# Mutating a minibinder against a YOU2 family zinc finger protein

The target is a YOU2 family small eukaryotic C2C2 zinc finger protein from Sarcocystidae, or possibly one domain of it.

Target sequence: MAFGSDSPSGRYASLEEGARSFQKKFEDMISTLTKKTLPIQRKAFECCVSCFDLHKDDHVKIGDCMTKCHQPGEAIMRSLQTETEVLQSKLEACQKTCYTRFAQPDKSADSAKFEAEREKCFTQCFAEVEPFLSEVAHRVTRRIDEASP

Starting binder: MSLYAARRRLAKLKAKLKKALKDKDDDGEDDDDTMQKIMILLMEILKFTVALFFSGLSDSDDDDDDD

Computed backbone of the complex, before any changes:
Amino acid sequence: MAFGSDSPSGRYASLEEGARSFQKKFEDMISTLTKKTLPIQRKAFECCVSCFDLHKDDHVKIGDCMTKCHQPGEAIMRSLQTETEVLQSKLEACQKTCYTRFAQPDKSADSAKFEAEREKCFTQCFAEVEPFLSEVAHRVTRRIDEASP
Amino acid sequence: MSLYAARRRLAKLKAKLKKALKDKDDDGEDDDDTMQKIMILLMEILKFTVALFFSGLSDSDDDDDDD
């Protein structure tokens, strides 16, 4: 039974809450950024229409022209991809540390206790990386605003 | 890959993650493997979510980019 808020910036009560909350925040960020790019995408298609007027029958130049029209949107996508790769690396590094720190030393008594501590450690990784999501959202929003018509 | 296929695959990945998060080992040998599965699924979900970022809005195959 979870009444958990969707954005605690501290600790999560369980791994499930941490992973779900992180996933939801990432998806909400992507949805918000996608909506913000709509004017950029519209401008790219307007630019593409002009390429036909400019180059008439030269299909090679039309293709090159249209590729340039899409460069602002592609730059934003590349930026988001790079940010996501950094995010994945941060999460992976944190979880590898948890794995090393709480590897089961022997089967003597409290394997359930080691599993619980390892789970807590993984859960904390989501909380530690979560502020990076806010930073990504702000950086990419700025780039969208700069590229907006 | 079509937009419908991509969304279906993302939904399947989310369902697998939800199941993996709810799987608690009874006395099986899946504690370390389960955590690794969760990480892999989450990474794929993040990657696929980004791949859909423009796919429904920029429907063009001529975005070839030679670097």

However plausible they look, all structures and binding effects here are computed, not measured.

1. What's the likely effect of Asp31→Arg, Met35→Trp and Ile45→Leu, all in the binder's second helix? The starting design has no reliable placement on the target, so the old residues have no known partners. Likely a loss in binding. The mutant has no reliable placement either, leaving the loss unexplained. The starting design remains the incumbent.

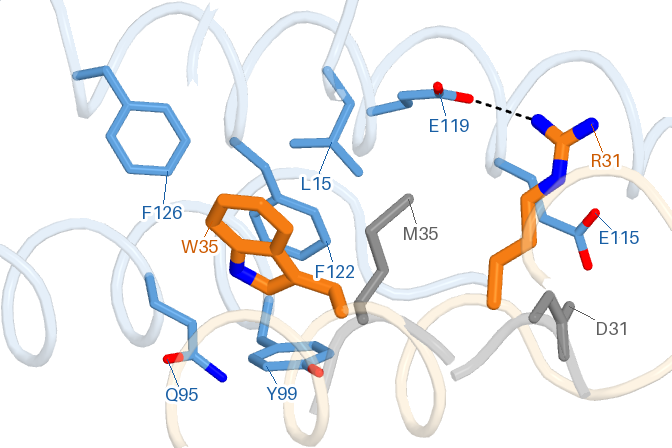
Met35→Trp and Asp31→Arg with target Leu15, Glu119 and Phe122; in close-ups, old side chains are gray, new ones orange and target residues blue. The close-ups each come from a single predicted structure, whose polar contacts are dashed; a bond that most other predictions lack is treated as absent in the text.

2. How do Met43→Gln and Phe53→Leu affect binding strength? Both sit in the second helix, without established contacts. Predicted strength is about the same. Adding polarity at one site and removing a ring at the other leaves the docking uncertain, and the incumbent stays.

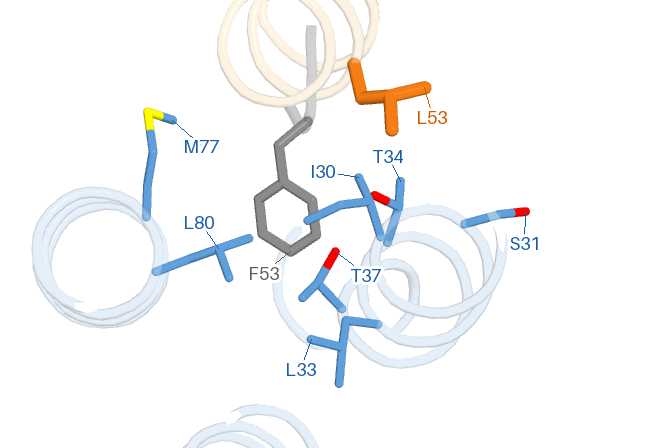
Phe53→Leu with target Ile30, Thr34, Thr37 and Met77.

3. Are Leu21→Thr in the first helix and Thr49→Ile and Phe54→Glu in the second harmful or helpful? What the old residues touch is unknown. Harmful, the prediction suggests. The mutant gives up hydrophobic side chains at 21 and 54, but without a trustworthy pose no cause can be assigned. It is discarded.

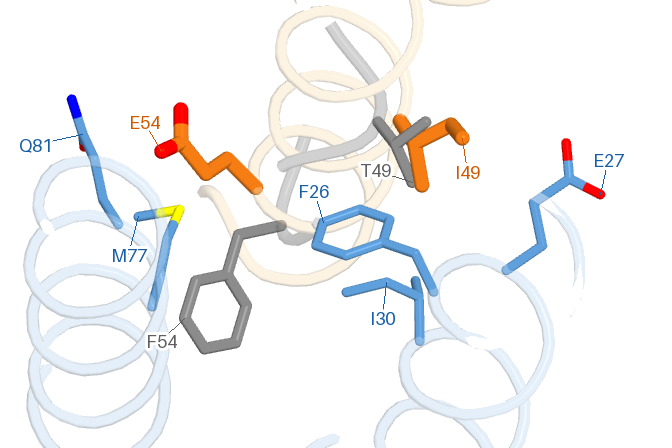
Phe54→Glu and Thr49→Ile, the old binder overlaid on the new pose, with target Phe26, Ile30, Met77 and Gln81.

4. What would you expect from Asp25→His in the connecting loop, with Asp31→Asn and Phe53→Trp in the second helix? None of these positions has a dependable partner. Probably nothing, as modelled. Removing negative charges and enlarging a ring does not settle the binder on the target, so the incumbent stands.

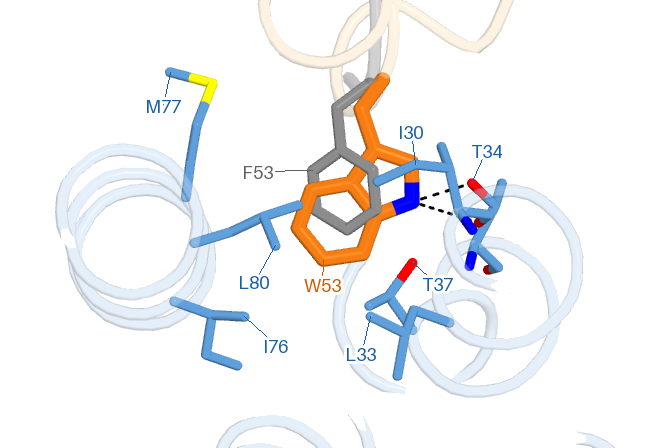
Phe53→Trp with target Ile30, Thr34, Met77 and Leu80.

5. How might Met35→Ile and Leu46→Met affect complex formation? Both are second-helix residues with no established contacts. Complex formation is predicted to be strongly favoured, and this mutant becomes the incumbent. The binder now has a defined pose: Ile35 rests against target Leu15 and Phe122, and Met46 lies among target Phe22, Phe26, Thr84 and Gln88. Both swaps stay hydrophobic, so shape probably matters, with flexible methionine perhaps adapting well to the aromatic rings. Neither mutation can be credited alone.

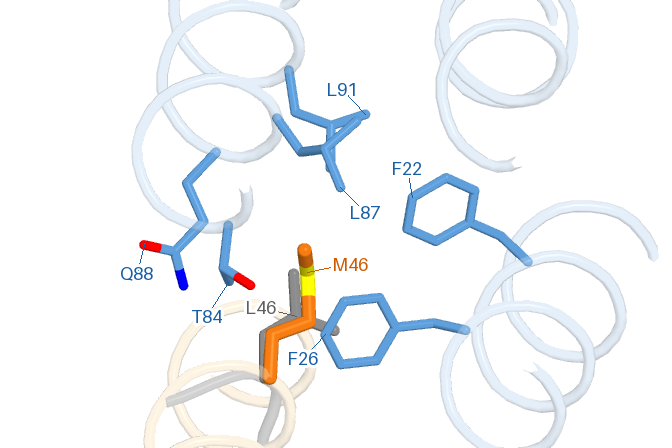
Leu46→Met with target Phe22, Phe26, Thr84 and Gln88.

6. What's the likely effect of Lys47→Gln and Phe54→Gln in the second helix? Lys47 grazes target Gln88, while Phe54 covers target Thr37, Gln41, Gly73 and Met77. Likely a loss in binding, so the incumbent stays. Gln47 hydrogen-bonds to target Gln81 and Gln88, but Gln54 keeps only Met77. Binder Ile35 also leaves target Leu15, and binder Phe53 loses a backbone hydrogen bond to target Thr34. The new bonds may not repay these combined losses, since polar groups must shed water to pair.

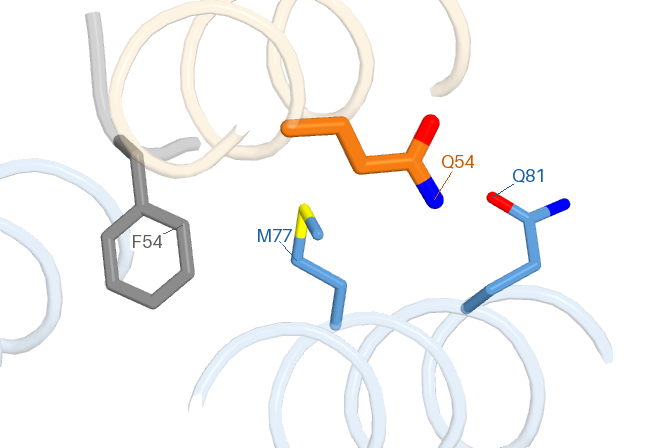
Phe54→Gln, the old binder overlaid on the new pose, with target Met77 and Gln81.

7. How do Leu17→Phe in the first helix and Phe54→His and Gly56→Phe in the second affect binding strength? Leu17 brushes target Gln23, Phe54 spans target Thr37, Gln41, Gly73 and Met77, and Gly56 hardly reaches target Thr34. Predicted strength increases, giving a new incumbent. Phe17 contacts target Ala19 and Gln23. Phe56 leans on target Thr34 and Leu38, with a backbone hydrogen bond to Gln41. His54 keeps only target Met77, as glutamine did, so narrower contact there need not be decisive. The added rings may compensate by burying more surface.

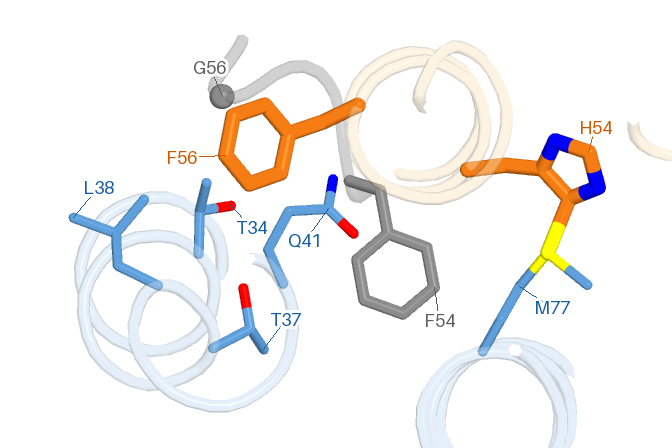
Phe54→His and Gly56→Phe, the old binder overlaid on the new pose, with target Thr34, Leu38, Gln41 and Met77.

8. Are Asp25→Arg in the loop and Met39→Phe in the second helix harmful or helpful? Asp25 makes a backbone hydrogen bond to target Glu16 but brings a like charge close to it. Met39 touches target Gln95 and Phe126. Helpful, by prediction, and both are carried forward. Arg25 forms a salt bridge with Glu16, while Phe39 keeps the old contacts and adds target Phe122 and Cys125. Binder Met46 also reaches target Leu91. Relieved repulsion and a better-filled aromatic patch could each contribute.

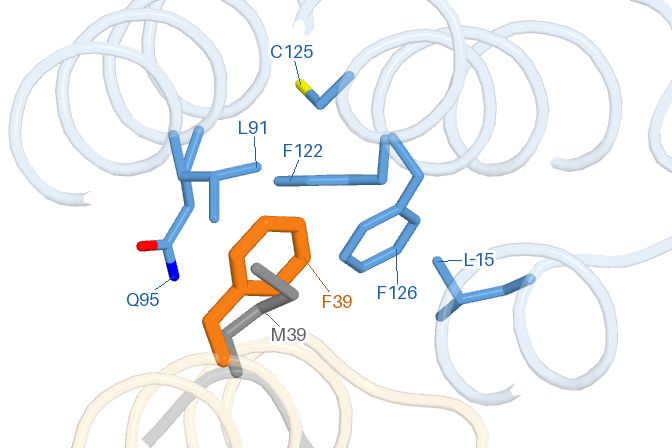
Met39→Phe with target Gln95, Phe122, Cys125 and Phe126.

9. What would you expect Asp31→Arg and Leu52→Val, both in the second helix, to do to binding? Asp31 only skims target Arg118, and Leu52 has no lasting target contact. Probably strengthen it, as modelled; this mutant becomes the incumbent. Arg31 forms salt bridges with target Glu16 and Glu119, while Val52 stays off the target. Binder Ile38 gains target Leu15, though binder Lys24 loses Glu119 and Asp32 loses target Tyr99. Charge pairing is a plausible but unisolated cause. Arg31 also appeared in the unsuccessful first mutant, so its value may depend on the surrounding sequence and pose.

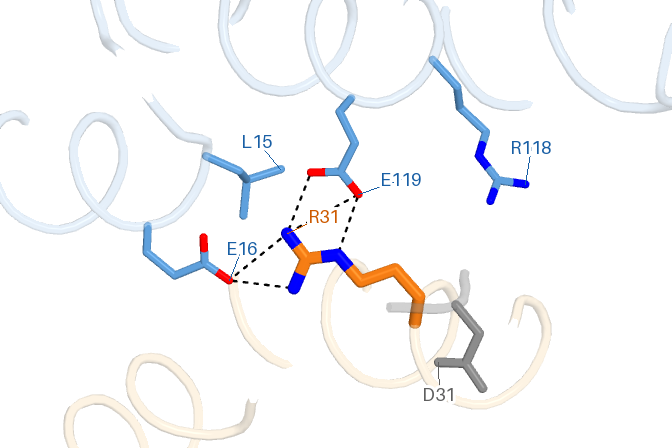
Asp31→Arg with target Leu15, Glu16, Arg118 and Glu119.

10. How might Lys12→Arg in the first helix, with Asp32→Glu and Ile40→Glu in the second, affect complex formation? Only Asp32 engages the target, through a salt bridge to Arg118. Complex formation is predicted to be essentially unaffected, and the incumbent stays. Glu32 trades that bridge for contact with target Tyr99, perhaps an even exchange. Arg12 and Glu40 remain clear of the target.

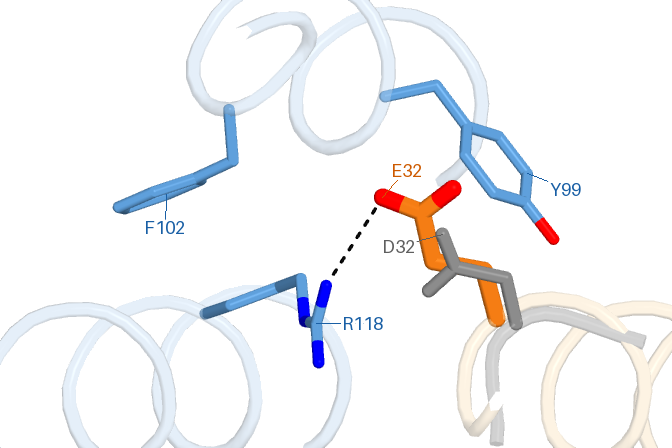
Asp32→Glu with target Tyr99, Phe102 and Arg118.

11. What's the likely effect of Asp32→Glu with Glu44→Lys in the second helix? Asp32 pairs with target Arg118, and Glu44 has no regular partner on the target. Likely no real change in binding, so neither is kept. This time Glu32 preserves the salt bridge. Lys44 finds no target partner, which probably explains why reversing that charge is tolerated.

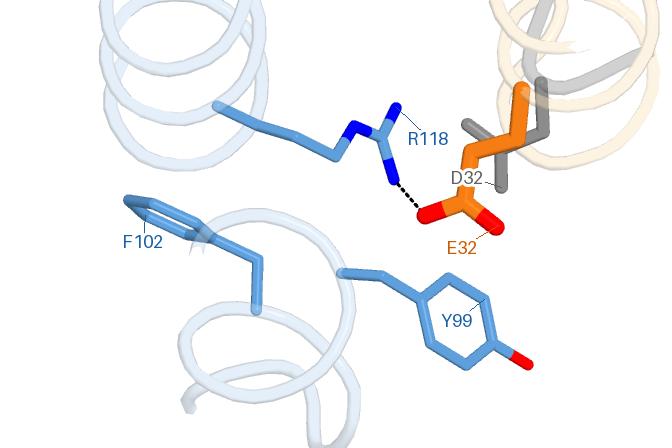
Asp32→Glu beside target Arg118, Tyr99 and Phe102.

12. How do Asp32→Glu and Gln36→Asp in the second helix, plus Ser58→Met in the tail beyond it, affect binding strength? Asp32 pairs with target Arg118, Gln36 grazes target Gln95 and Tyr99, and Ser58 brushes target Glu74. Predicted strength is about unchanged, and the incumbent holds. Glu32 keeps Arg118 and adds Tyr99, Asp36 hydrogen-bonds to Gln95 and Tyr99, and Met58 lies against target Gly73 and Glu74. However, binder Arg31 loses target Glu16 and binder Ile38 loses target Leu15, so gains and losses may cancel.

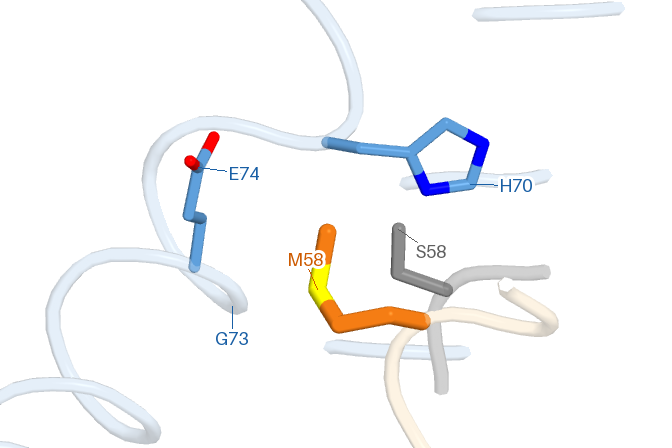
Ser58→Met with target His70, Gly73 and Glu74.

13. Are Thr49→Ile, Val50→Lys and Phe56→Leu in the second helix harmful or helpful? Thr49 touches target Phe26 and Ile30, Val50 nestles among target Phe26, Leu80, Gln81 and Thr84, and Phe56 meets target Gln41. Harmful, in the prediction, so the mutant is dropped. Ile49 adds target Glu27, but Lys50 retains only Thr84 and Leu56 makes just glancing contact. Binder Met46 also loses target Thr84 and Leu91. A charge in Val50's largely hydrophobic site is a reasonable suspect, though the other mutations may share the blame.

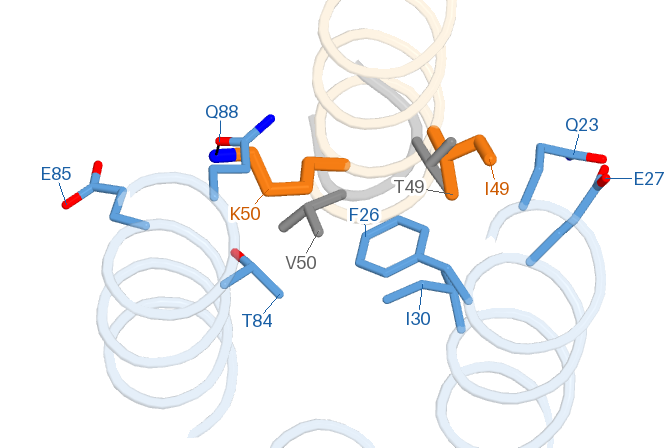
Val50→Lys and Thr49→Ile with target Phe26, Glu27, Ile30 and Thr84.

14. What would you expect Gly28→Glu and Asp32→Glu, near the start of the second helix, to do to binding? Gly28 has no persistent target contact, while Asp32 pairs with target Arg118. Probably nothing, as modelled, and the incumbent remains. Glu28 takes over the salt bridge but sits near the like charge of target Glu115, and Glu32 shifts to target Tyr99. The bridge seems merely to have moved.

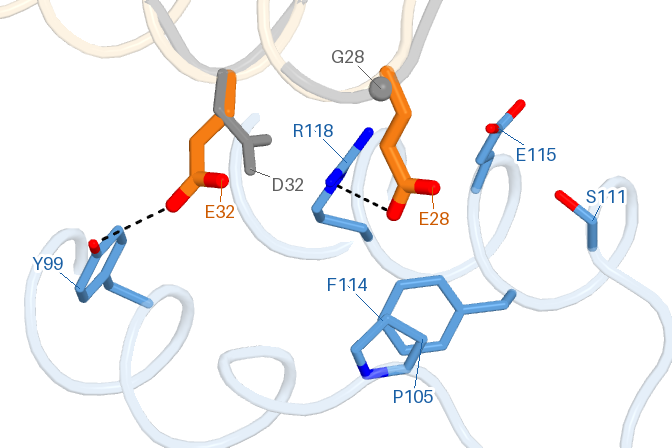
Gly28→Glu and Asp32→Glu with target Tyr99, Glu115 and Arg118.

15. How might Phe17→Leu in the first helix and Leu57→Val in the second affect complex formation? Phe17 touches target Ala19 and Gln23, and Leu57 touches target Gln41 and Met77. Complex formation is predicted to be much the same, so neither is adopted. Leu17 only skims Gln23, while Val57 keeps the old contacts and adds target Gly73. This suggests the ring at 17 is dispensable in this combination.

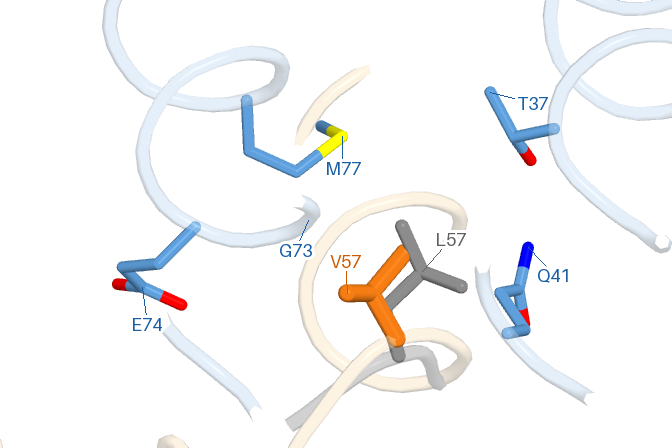
Leu57→Val with target Gln41, Gly73 and Met77.

16. What's the likely effect of Arg9→Lys in the first helix and Glu29→Gly in the second? Neither old residue stays in contact with the target. Likely no real change in binding, and the incumbent is retained. The new residues also stay off the target. Binder Arg31 loses its bridges to target Glu16 and Glu119 while binder Lys24 picks up Glu16, hinting that nearby positive residues can stand in for one another.

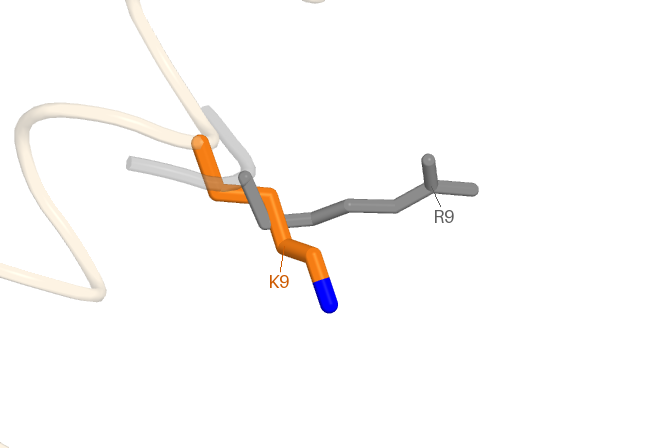
Arg9→Lys, with no target residue close enough to be drawn.

The best design overall is mutant 9, predicted to bind far better than the start and with a confidently modelled interface. It carries Leu17→Phe, Asp25→Arg, Asp31→Arg, Met35→Ile, Met39→Phe, Leu46→Met, Leu52→Val, Phe54→His and Gly56→Phe.

Final binder: MSLYAARRRLAKLKAKFKKALKDKRDDGEDRDDTIQKIFILLMEIMKFTVAVFHSFLSDSDDDDDDD

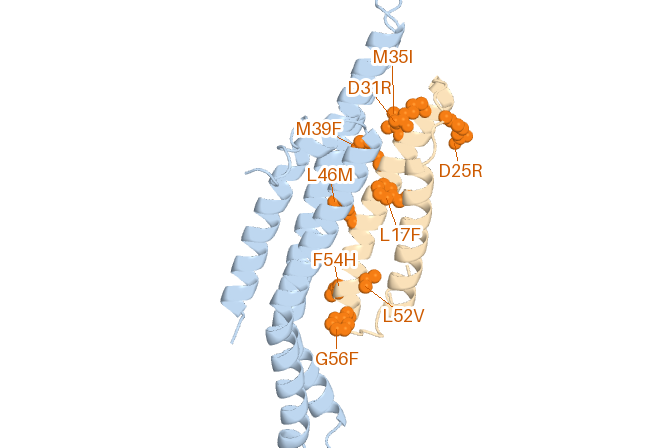
The whole final complex, target pale blue and binder pale orange, with side chains that differ from the start as orange spheres.

The predictions favour a mostly hydrophobic face along the binder's second helix. Ile35, Ile38 and aromatic Phe39 cover the target patch formed by Leu15, Phe122, Cys125 and Phe126. In the middle, binder Leu42, Met43, Met46, Thr49 and Val50 meet the surface around target Phe22, Phe26, Gln88 and Leu91. Farther along, binder Phe53, Phe56 and Leu57 supply nonpolar bulk against target Thr34, Thr37, Gln41 and Met77, while His54 touches Met77 and hydrogen-bonds to target Glu74. From the first helix, Phe17 and Leu21 cover the stretch from target Glu16 to Gln23.

Around this core, the predictions favour complementary charge: positive side chains at binder 31 and 14, facing target Glu16, Glu119 and Glu27, and either acidic residue at binder 32, near target Arg118. They argue against an acid beside target Glu16 and, tentatively, against lysine at binder 50 or glutamate or glutamine at 54, all judged alongside other mutations. Extra polar contacts at the edges offer little predicted benefit when existing packing is lost.